# Substitutions in a minibinder against a NadR/Ttd14 AAA domain-containing protein

The target was a NadR/Ttd14 AAA domain-containing protein from a Crocinitomicaceae bacterium.

Target sequence: MSKKLRIVFSGIENSGKTTLAKAVAAELGYEFIEEQCRYNKDVIKGIETATTLKSIHLLQESMVSESMQHAVNGVVCDTAHMELRMWSRVKFGHDIEIEPEENIDQIFLCQTIEKFEEDPLRQLPDYLDRVEYEKSFTEFLDSESVSYTILPAADLDERKKTVIDRVKRILNG

Starting binder sequence: EDEEEEEFIEALIQAIIQLLYRLENTNGEDKGFFRRVLFKFVRRVRRAGYDDEADELLAKLQEFLYRR

A model of the two together, with the target as the first chain:
């Protein structure tokens, strides 16, 4: 029986998640689905609403469904519902109602990469803000009983190996 | 409730508009994949009873398909 996995990479900006997701998809021969908010003109203009986020969710899930029908191996997604829901909570003060999703087999949460050396005084407040946001996001995932695997900060090759080994275990279990 | 259904349909239409914008304004994308996704959304709009909107969206997609 062919087993097609949906793997999601999660993390804040500058966590290296997109670069890692592309590298993993290429190595596994999985279809890669980009974060769709980057192509939404209301998001680009900064005037998105909760309905906008619902539309992005519908789009991303429909693209996954189409990919799963045609993919030989599996699908890698750059983010999923959890990012859109956290976005809504932060910006609008409420969660969004979204339809049931395609099953997610594994979420990898990429931790922020620290940039202390170049300008430690100016980066310290920014680094603390990123760490606090990551903590809030992780607490959100836990409160919603979302299962995920943390990928600590590491170079690309190390993270990729960790992910590939995990995927192989899922496929062999 | 009717407000939730209207919000859902509006979200579907927004998703279709984003796909059409992307197909018109970017190069090198897999147009076949995006067309299949777009057809799925058009069918959902029609099944919800919005036939005129679905016809309009389908016509725009067909216009795009014949553009070279």
């Amino acid at each position: 029986m062919s087993k097609k996995l949906r793997i999601v990479f999660s993390g804040i900006e500058n966590s290296g998640k997109t670069t890692l997701a592309k590298a993993v998809a290429a190595e596994l021969g999985y279809e890669f689905i980009e974060e769709q908010c980057r192509y939404n003109k209301d998001v680009i203009k900064g005037i998105e609403t909760a309905t906008t986020l619902k539309s992005i969710h519908l789009l991303q899930e429909s693209m996954v469904s189409e990919s799963m029908q045609h993919a030989v191996n599996g699908v890698v997604c750059d983010t999923a519902h959890m990012e859109l829901r956290m976005w809504s909570r932060v910006k609008f003060g409420h969660d969004i109602e979204i339809e049931p999703e395609e099953n997610i087999d594994q979420i990898f949460l990429c931790q922020t990469i620290e940039k202390f050396e170049e300008d430690p005084l100016r980066q310290l407040p920014d680094y603390l803000d990123r760490v606090e946001y990551e903590k809030s996001f992780t607490e959100f995932l836990d409160s919603e009983s979302v299962s995920y695997t943390i990928l600590p900060a590491a170079d690309l090759d190390e993270r990729k190996k960790t992910v590939i080994d995990r995927v192989k275990r899922i496929l062999n279990g | 409730e009717d407000e939730e259904e209207e919000e859902f349909i509006e979200a579907l239409i927004q998703a279709i508009i984003q796909l059409l914008y992307r197909l018109e304004n970017t190069n090198g994308e897999d147009k076949g994949f995006f067309r299949r996704v777009l057809f799925k959304f058009v069918r959902r709009v029609r099944r919800a009873g919005y036939d005129d909107e679905a016809d309009e969206l389908l016509a725009k997609l067909q216009e795009f398909l014949y553009r070279r």

All structures and binding outcomes described here were computed predictions, and none was measured experimentally.

## Helix 1 beside target N40

The first candidate carried Q18H in binder helix 1, and its predicted binding improved greatly over the starting design. Q18 had hydrogen-bonded to target N40 and the backbone of target Q36, while resting against Y39, N40 and L59. The histidine kept the bond to N40 but lay against target K41 and D42 instead. Elsewhere, binder Q14 gained a hydrogen bond to target S55, although binder E7, L19 and R22 lost their links to target T51, L59 and E34, respectively. The imidazole ring, both flat and able to hydrogen-bond, probably suited this polar patch. This candidate became the template, the best design so far and the basis for further substitutions.

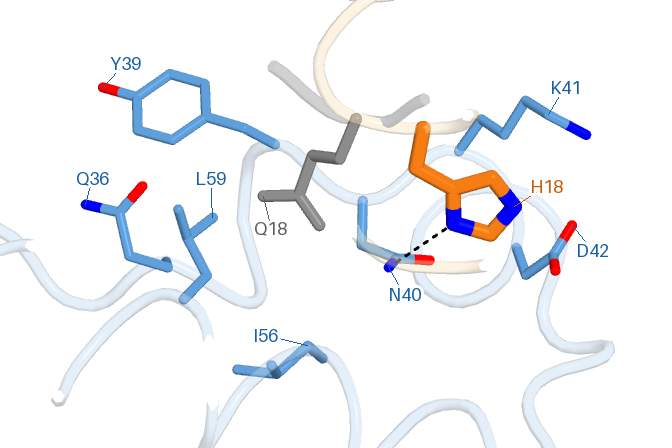
Q18H near target Q36, Y39, N40, K41 and D42, with the old side chain in gray, the new one in orange and target residues in blue. These views use one predicted model apiece and draw its polar contacts as dashes; some don't hold up in repeat predictions, and the text doesn't count them.

## Contacts with target T51 to M63

The variant with E10Q and F34W showed a large predicted loss in affinity. In the template, binder E10 had rested against target T51, and F34, in helix 2, against target M63. The candidate could not be placed reliably on the target, so its contacts were unknown. The larger indole may have fitted poorly beside M63, but the removal of charge at position 10 was not tested separately. The template was retained.

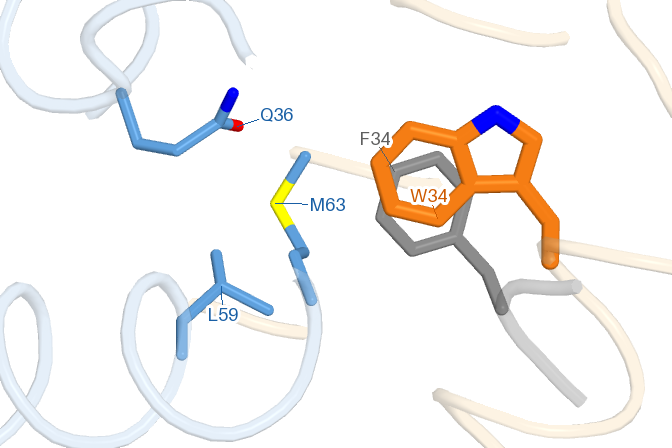
F34W beside target Q36, L59 and M63.

With Q14R and R22Y, the modelled interaction was severely undermined. Binder Q14 had hydrogen-bonded to target T52 and S55, and binder R22 had bonded to target Q36 while lying along Y39. Again, no dependable binding arrangement emerged. A long cation at position 14 or a rigid ring at position 22 could have disturbed these contacts, and neither was carried forward.

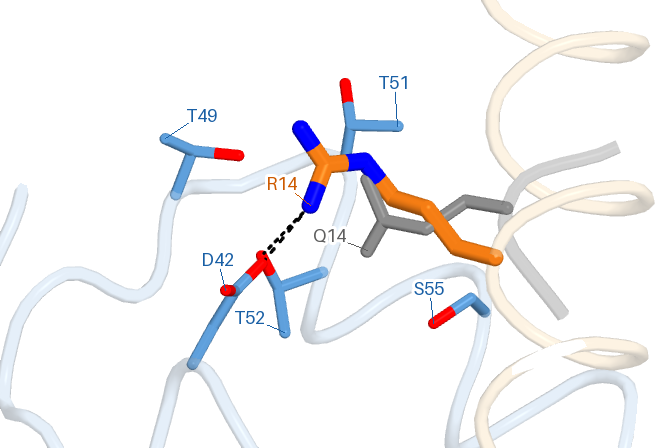
Q14R among target D42, T51, T52 and S55.

Carrying Q14M and I17D, the binder was predicted to interact more strongly than the template did. M14 gave up the glutamine's hydrogen bonds and lay across target T51, T52 and S55. Binder position 17 had no persistent target contact as either isoleucine or aspartate. A flexible, nonpolar side chain covering the threonine methyl groups was a plausible source of the gain, although an indirect effect of D17 could not be excluded. Both substitutions entered the template.

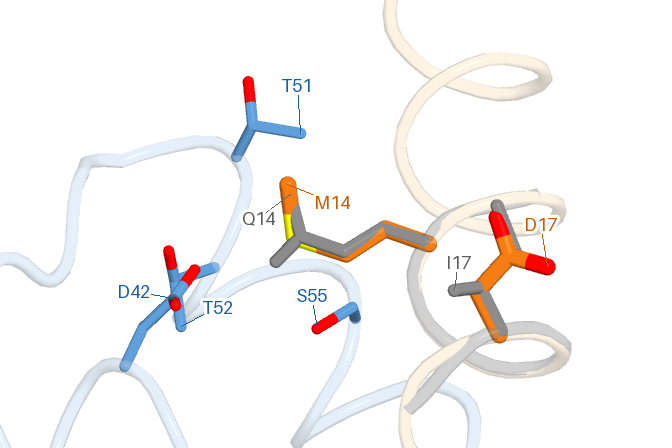
Q14M and I17D, with target D42, T51, T52 and S55.

## The end of helix 1 and target Q36 and Y39

Owing to Y21H and R22K, the predicted complex weakened sharply. Binder Y21 had leaned against target K41, whereas the smaller histidine only grazed target Y39. K22 preserved the arginine's contacts with target Q36 and Y39 and added a salt bridge to E34. However, binder H18 moved from target K41 and D42 toward Q36 and Y39, and binder M14 left target S55. The new salt bridge apparently did not make up for these changes, and the template stood.

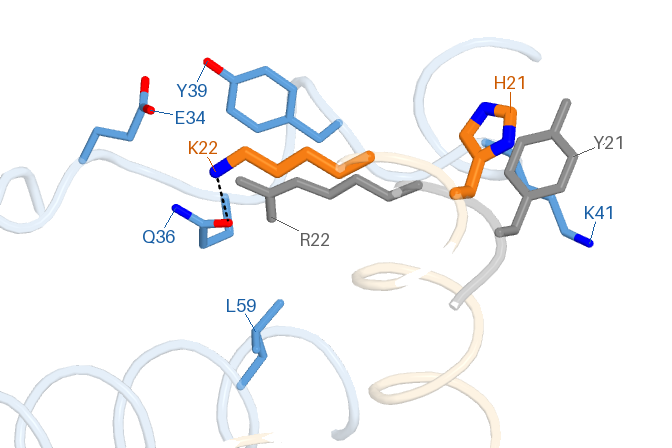
R22K and Y21H near target E34, Q36, Y39 and K41.

For E7Q with R22M, the computed verdict was much worse binding. Binder E7 exchanged its salt bridge with target K54 for the neutral glutamine's hydrogen bonds to T51 and K54. M22 still lay against target Y39 but had no donor for Q36. Binder H18 also lost its hydrogen bond to target N40 and its contacts with K41 and D42. Either substitution could have been costly, since each removed a charge and a polar interaction. Both were discarded.

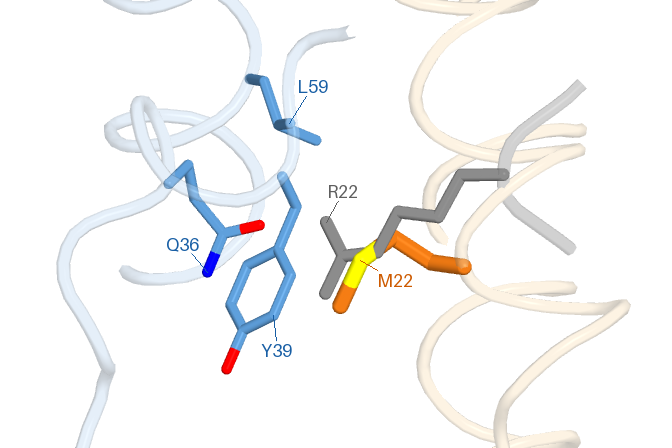
R22M beside target Q36, Y39 and L59.

## Helix 1 along target K54, S55 and L58

The variant combining F8I and A11E suffered a large loss in predicted affinity. Binder F8 had reached target L58, but the shorter, branched isoleucine made no lasting contact. E11 occupied the alanine's site against target K54 and S55 without forming a salt bridge to the lysine. Binder M14 and A15 both lost contact with S55, which suggested that a larger, charged residue kept the helix from seating closely. The lost aromatic contact may also have mattered. The template was unchanged.

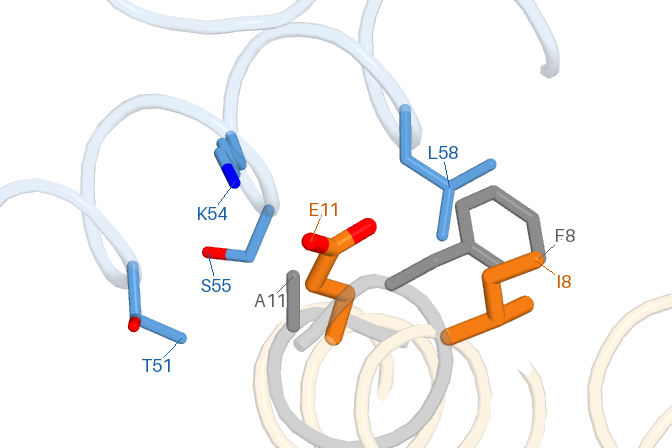
A11E and F8I opposite target T51, K54, S55 and L58.

## Side chains across helices 1 and 2

The modelled interaction was heavily undermined by R22K together with R36K. Binder K22 kept the contacts with target Q36 and Y39, and binder K36, in helix 2, kept the salt bridge to target E66. These local contacts did not explain the result. Binder H18 again drifted from target K41 and D42, and M14 from target S55, so the broad guanidinium of arginine may have positioned the binder in a way that lysine could not. Both arginines were kept.

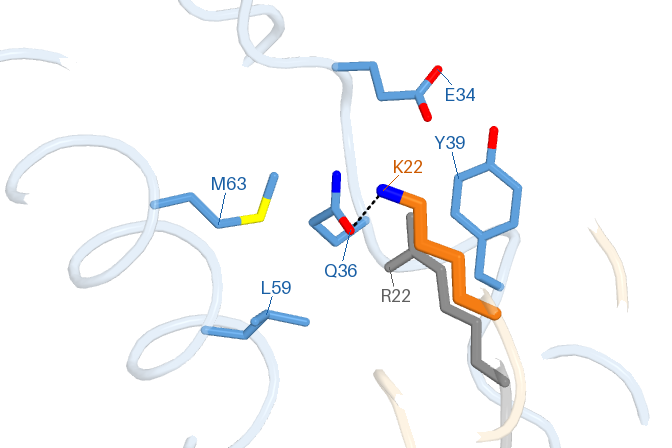
R22K with target E34, Q36 and Y39.

With A15G and F41W, the binder's predicted interaction roughly matched that of the template. Lacking the alanine's methyl group, G15 only brushed target S55, and binder M14 also lost contact with that serine. Binder W41 retained the phenylalanine's contacts with target L58, L59 and S62 and added a hydrogen bond to S62. A gain and a loss may have cancelled, or both changes may have been minor. The pair was not adopted.

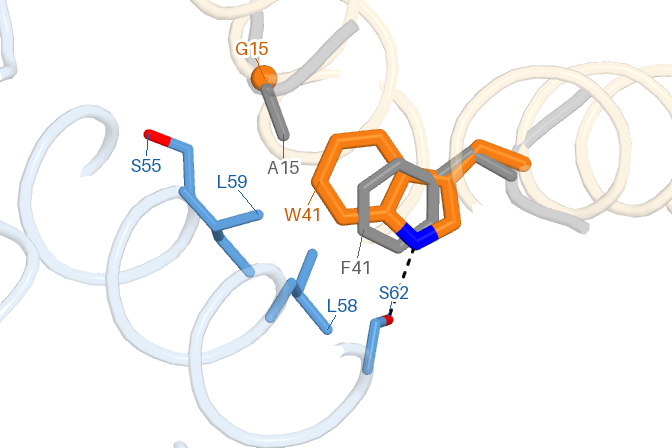
F41W and A15G facing target S55, L58, L59 and S62.

## Positions along helix 1

The predicted complex became much weaker with E10Q and R22A. Binder Q10 no longer held the contact with target T51. A22 could not hydrogen-bond to target Q36 and scarcely reached Y39. Binder L19 regained target L59, but M14 lost target S55 and H18 lost target D42. The result was consistent with a need for arginine at position 22, although E10Q had also appeared in an earlier unfavorable pair. The template remained in place.

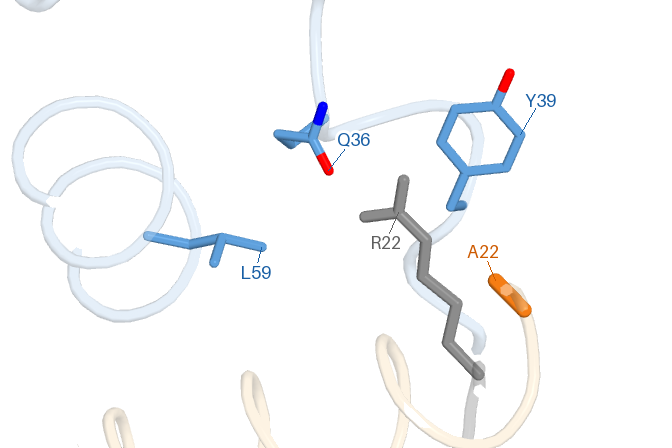
R22A near target Q36, Y39 and L59.

The verdict on L12I with H18K was a steep decline in predicted binding. Binder I12 touched target L58, as the leucine had. K18 formed a salt bridge with target D42 but gave up the histidine's bond to N40 and its close fit against K41 and D42. New contacts from binder V37 and K40 to the target's S62 to Q69 stretch did not rescue the design. An exposed ion pair was probably a poor exchange for the ring, though the β-branched isoleucine may also have strained the helix. Neither substitution was kept.

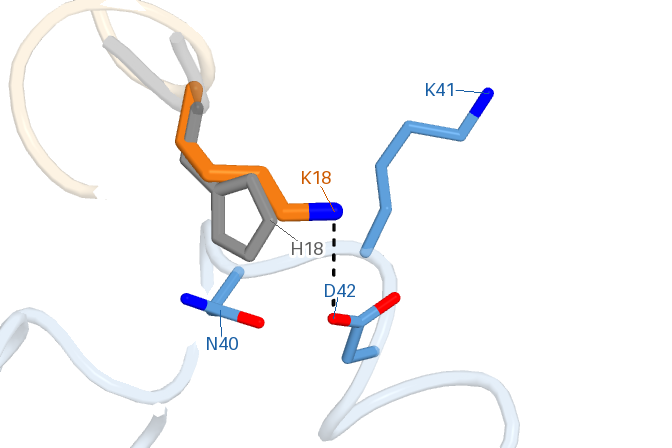
H18K beside target N40, K41 and D42.

## Helix 2 at target S62 and the binder's C terminus

The variant bearing F41N and R68N gave a gain in predicted affinity. Binder N41 relinquished the phenylalanine's contacts with target L58 and L59 and hydrogen-bonded to S62, while binder V37 gained contact with target M63. The terminal position 68 made no sustained target contact before or after. A smaller residue at binder position 41 may have let helix 2 settle more closely. The hydrogen bond alone was a doubtful explanation, because W41 had also formed one without a net gain, and R68N may have contributed indirectly. Both substitutions joined the template.

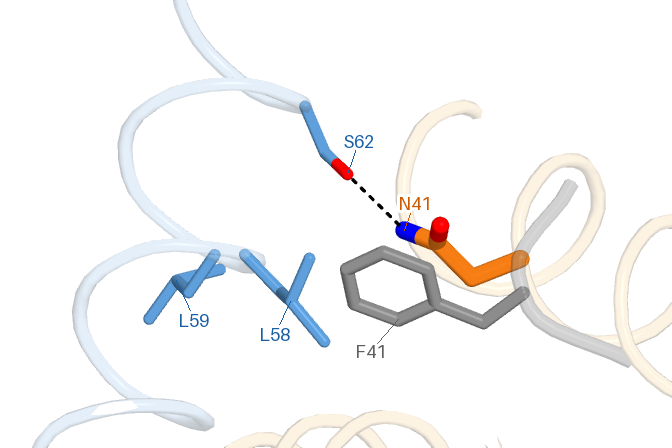
F41N opposite target L58, L59 and S62.

## The middle of helix 1 at target K54 and S55

A11M and Y66R together greatly undermined the modelled interaction. Binder M11 met target K54 and S55, as the alanine had, and position 66, in helix 3, stayed out of regular contact with the target. Binder A15 shifted from target S55 to L59, E10 lost target T51, and H18 made new contacts with target Q36. These movements suggested that the longer side chain displaced helix 1. The template was retained.

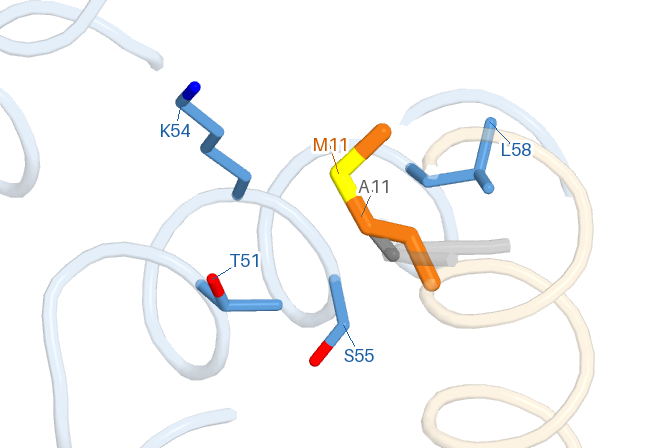
A11M among target T51, K54, S55 and L58.

Carrying E7I and A11M, the binder formed a far weaker predicted interaction than the template. Isoleucine at binder position 7 abolished the salt bridge with target K54 and offered no stable contact in return. M11 extended to target L58, but binder A15 again left target S55 and H18 lost target K41. Lost charge pairing and crowding could both have contributed, and the pair was set aside.

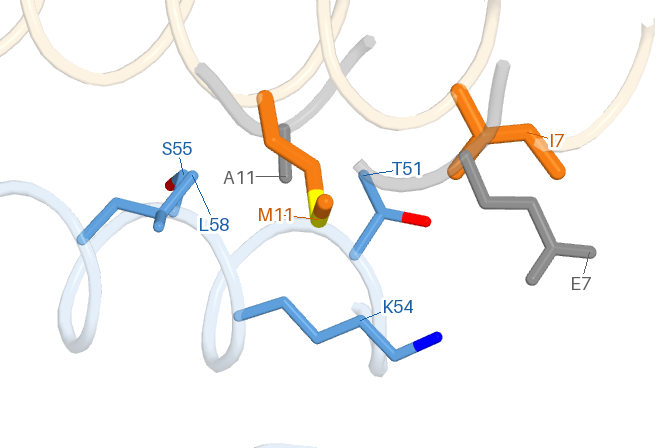
A11M and E7I along target T51, K54, S55 and L58.

Owing to A11M and V37L, the computed complex weakened considerably. Binder M11 contacted target K54, S55 and L58, and the backbones of M11 and A15 hydrogen-bonded to S55. Binder L37 added target S62 to the valine's contacts with M63 and E66. Yet A15 lost its snug fit against S55, and binder H18 lost its bond to target N40. As in the other A11M candidates, added bulk seemed to disturb the seating of helix 1. The template did not change.

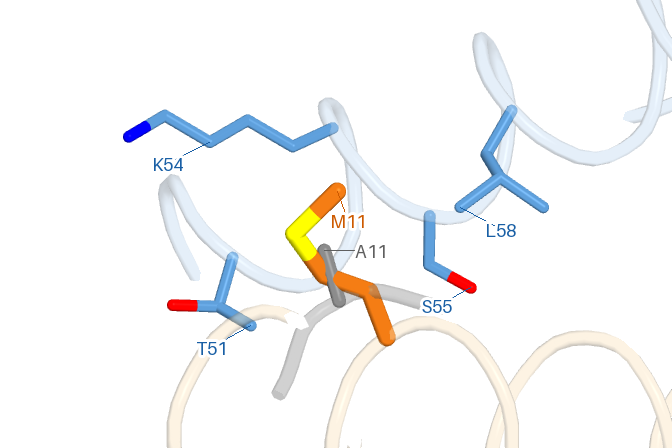
A11M next to target T51, K54, S55 and L58.

## The resulting interface

The best design overall carried Q14M, I17D, Q18H, F41N and R68N. It was predicted to bind far better than the starting design, with a confidently modelled interface.

Final binder sequence: EDEEEEEFIEALIMAIDHLLYRLENTNGEDKGFFRRVLFKNVRRVRRAGYDDEADELLAKLQEFLYRN

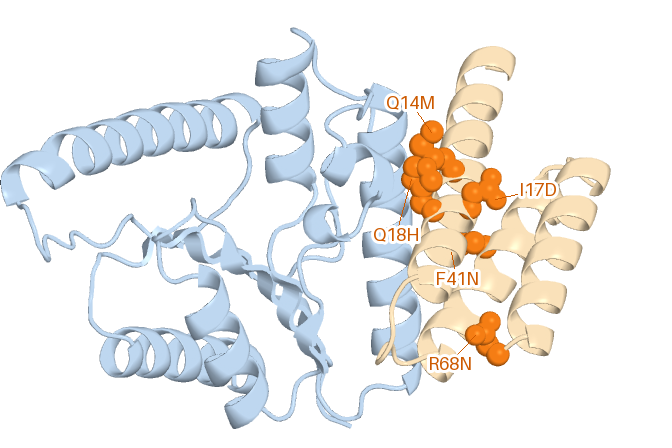
The final complex, with the target in pale blue, the binder in pale orange and side chains that differ from the start as orange spheres.

The predictions favored a closely seated helix 1 with histidine at binder position 18, bonded to target N40 and lying against K41 and D42. This was the only substitution tested alone, so the other preferences were inferred from pairs. They included methionine at binder position 14 over target T51, T52 and S55, and a small residue at position 11. Arginine appeared preferable at position 22, beside target Q36 and Y39, as every candidate that replaced it fared much worse. The best design also kept binder E7 paired with target K54, E10 against target T51, F8 and L12 against target L58, A15 against target S55 and Y21 against target K41.

On helix 2, the favored design placed nonpolar F33, F34 and V37 against target M63 and paired binder R36 with target E66. A small polar residue was sufficient at binder position 41, opposite target S62. The predictions argued against enlarging position 11, removing the acids at positions 7 and 10, replacing R22, or accepting extra contacts that drew H18 away from target N40, K41 and D42.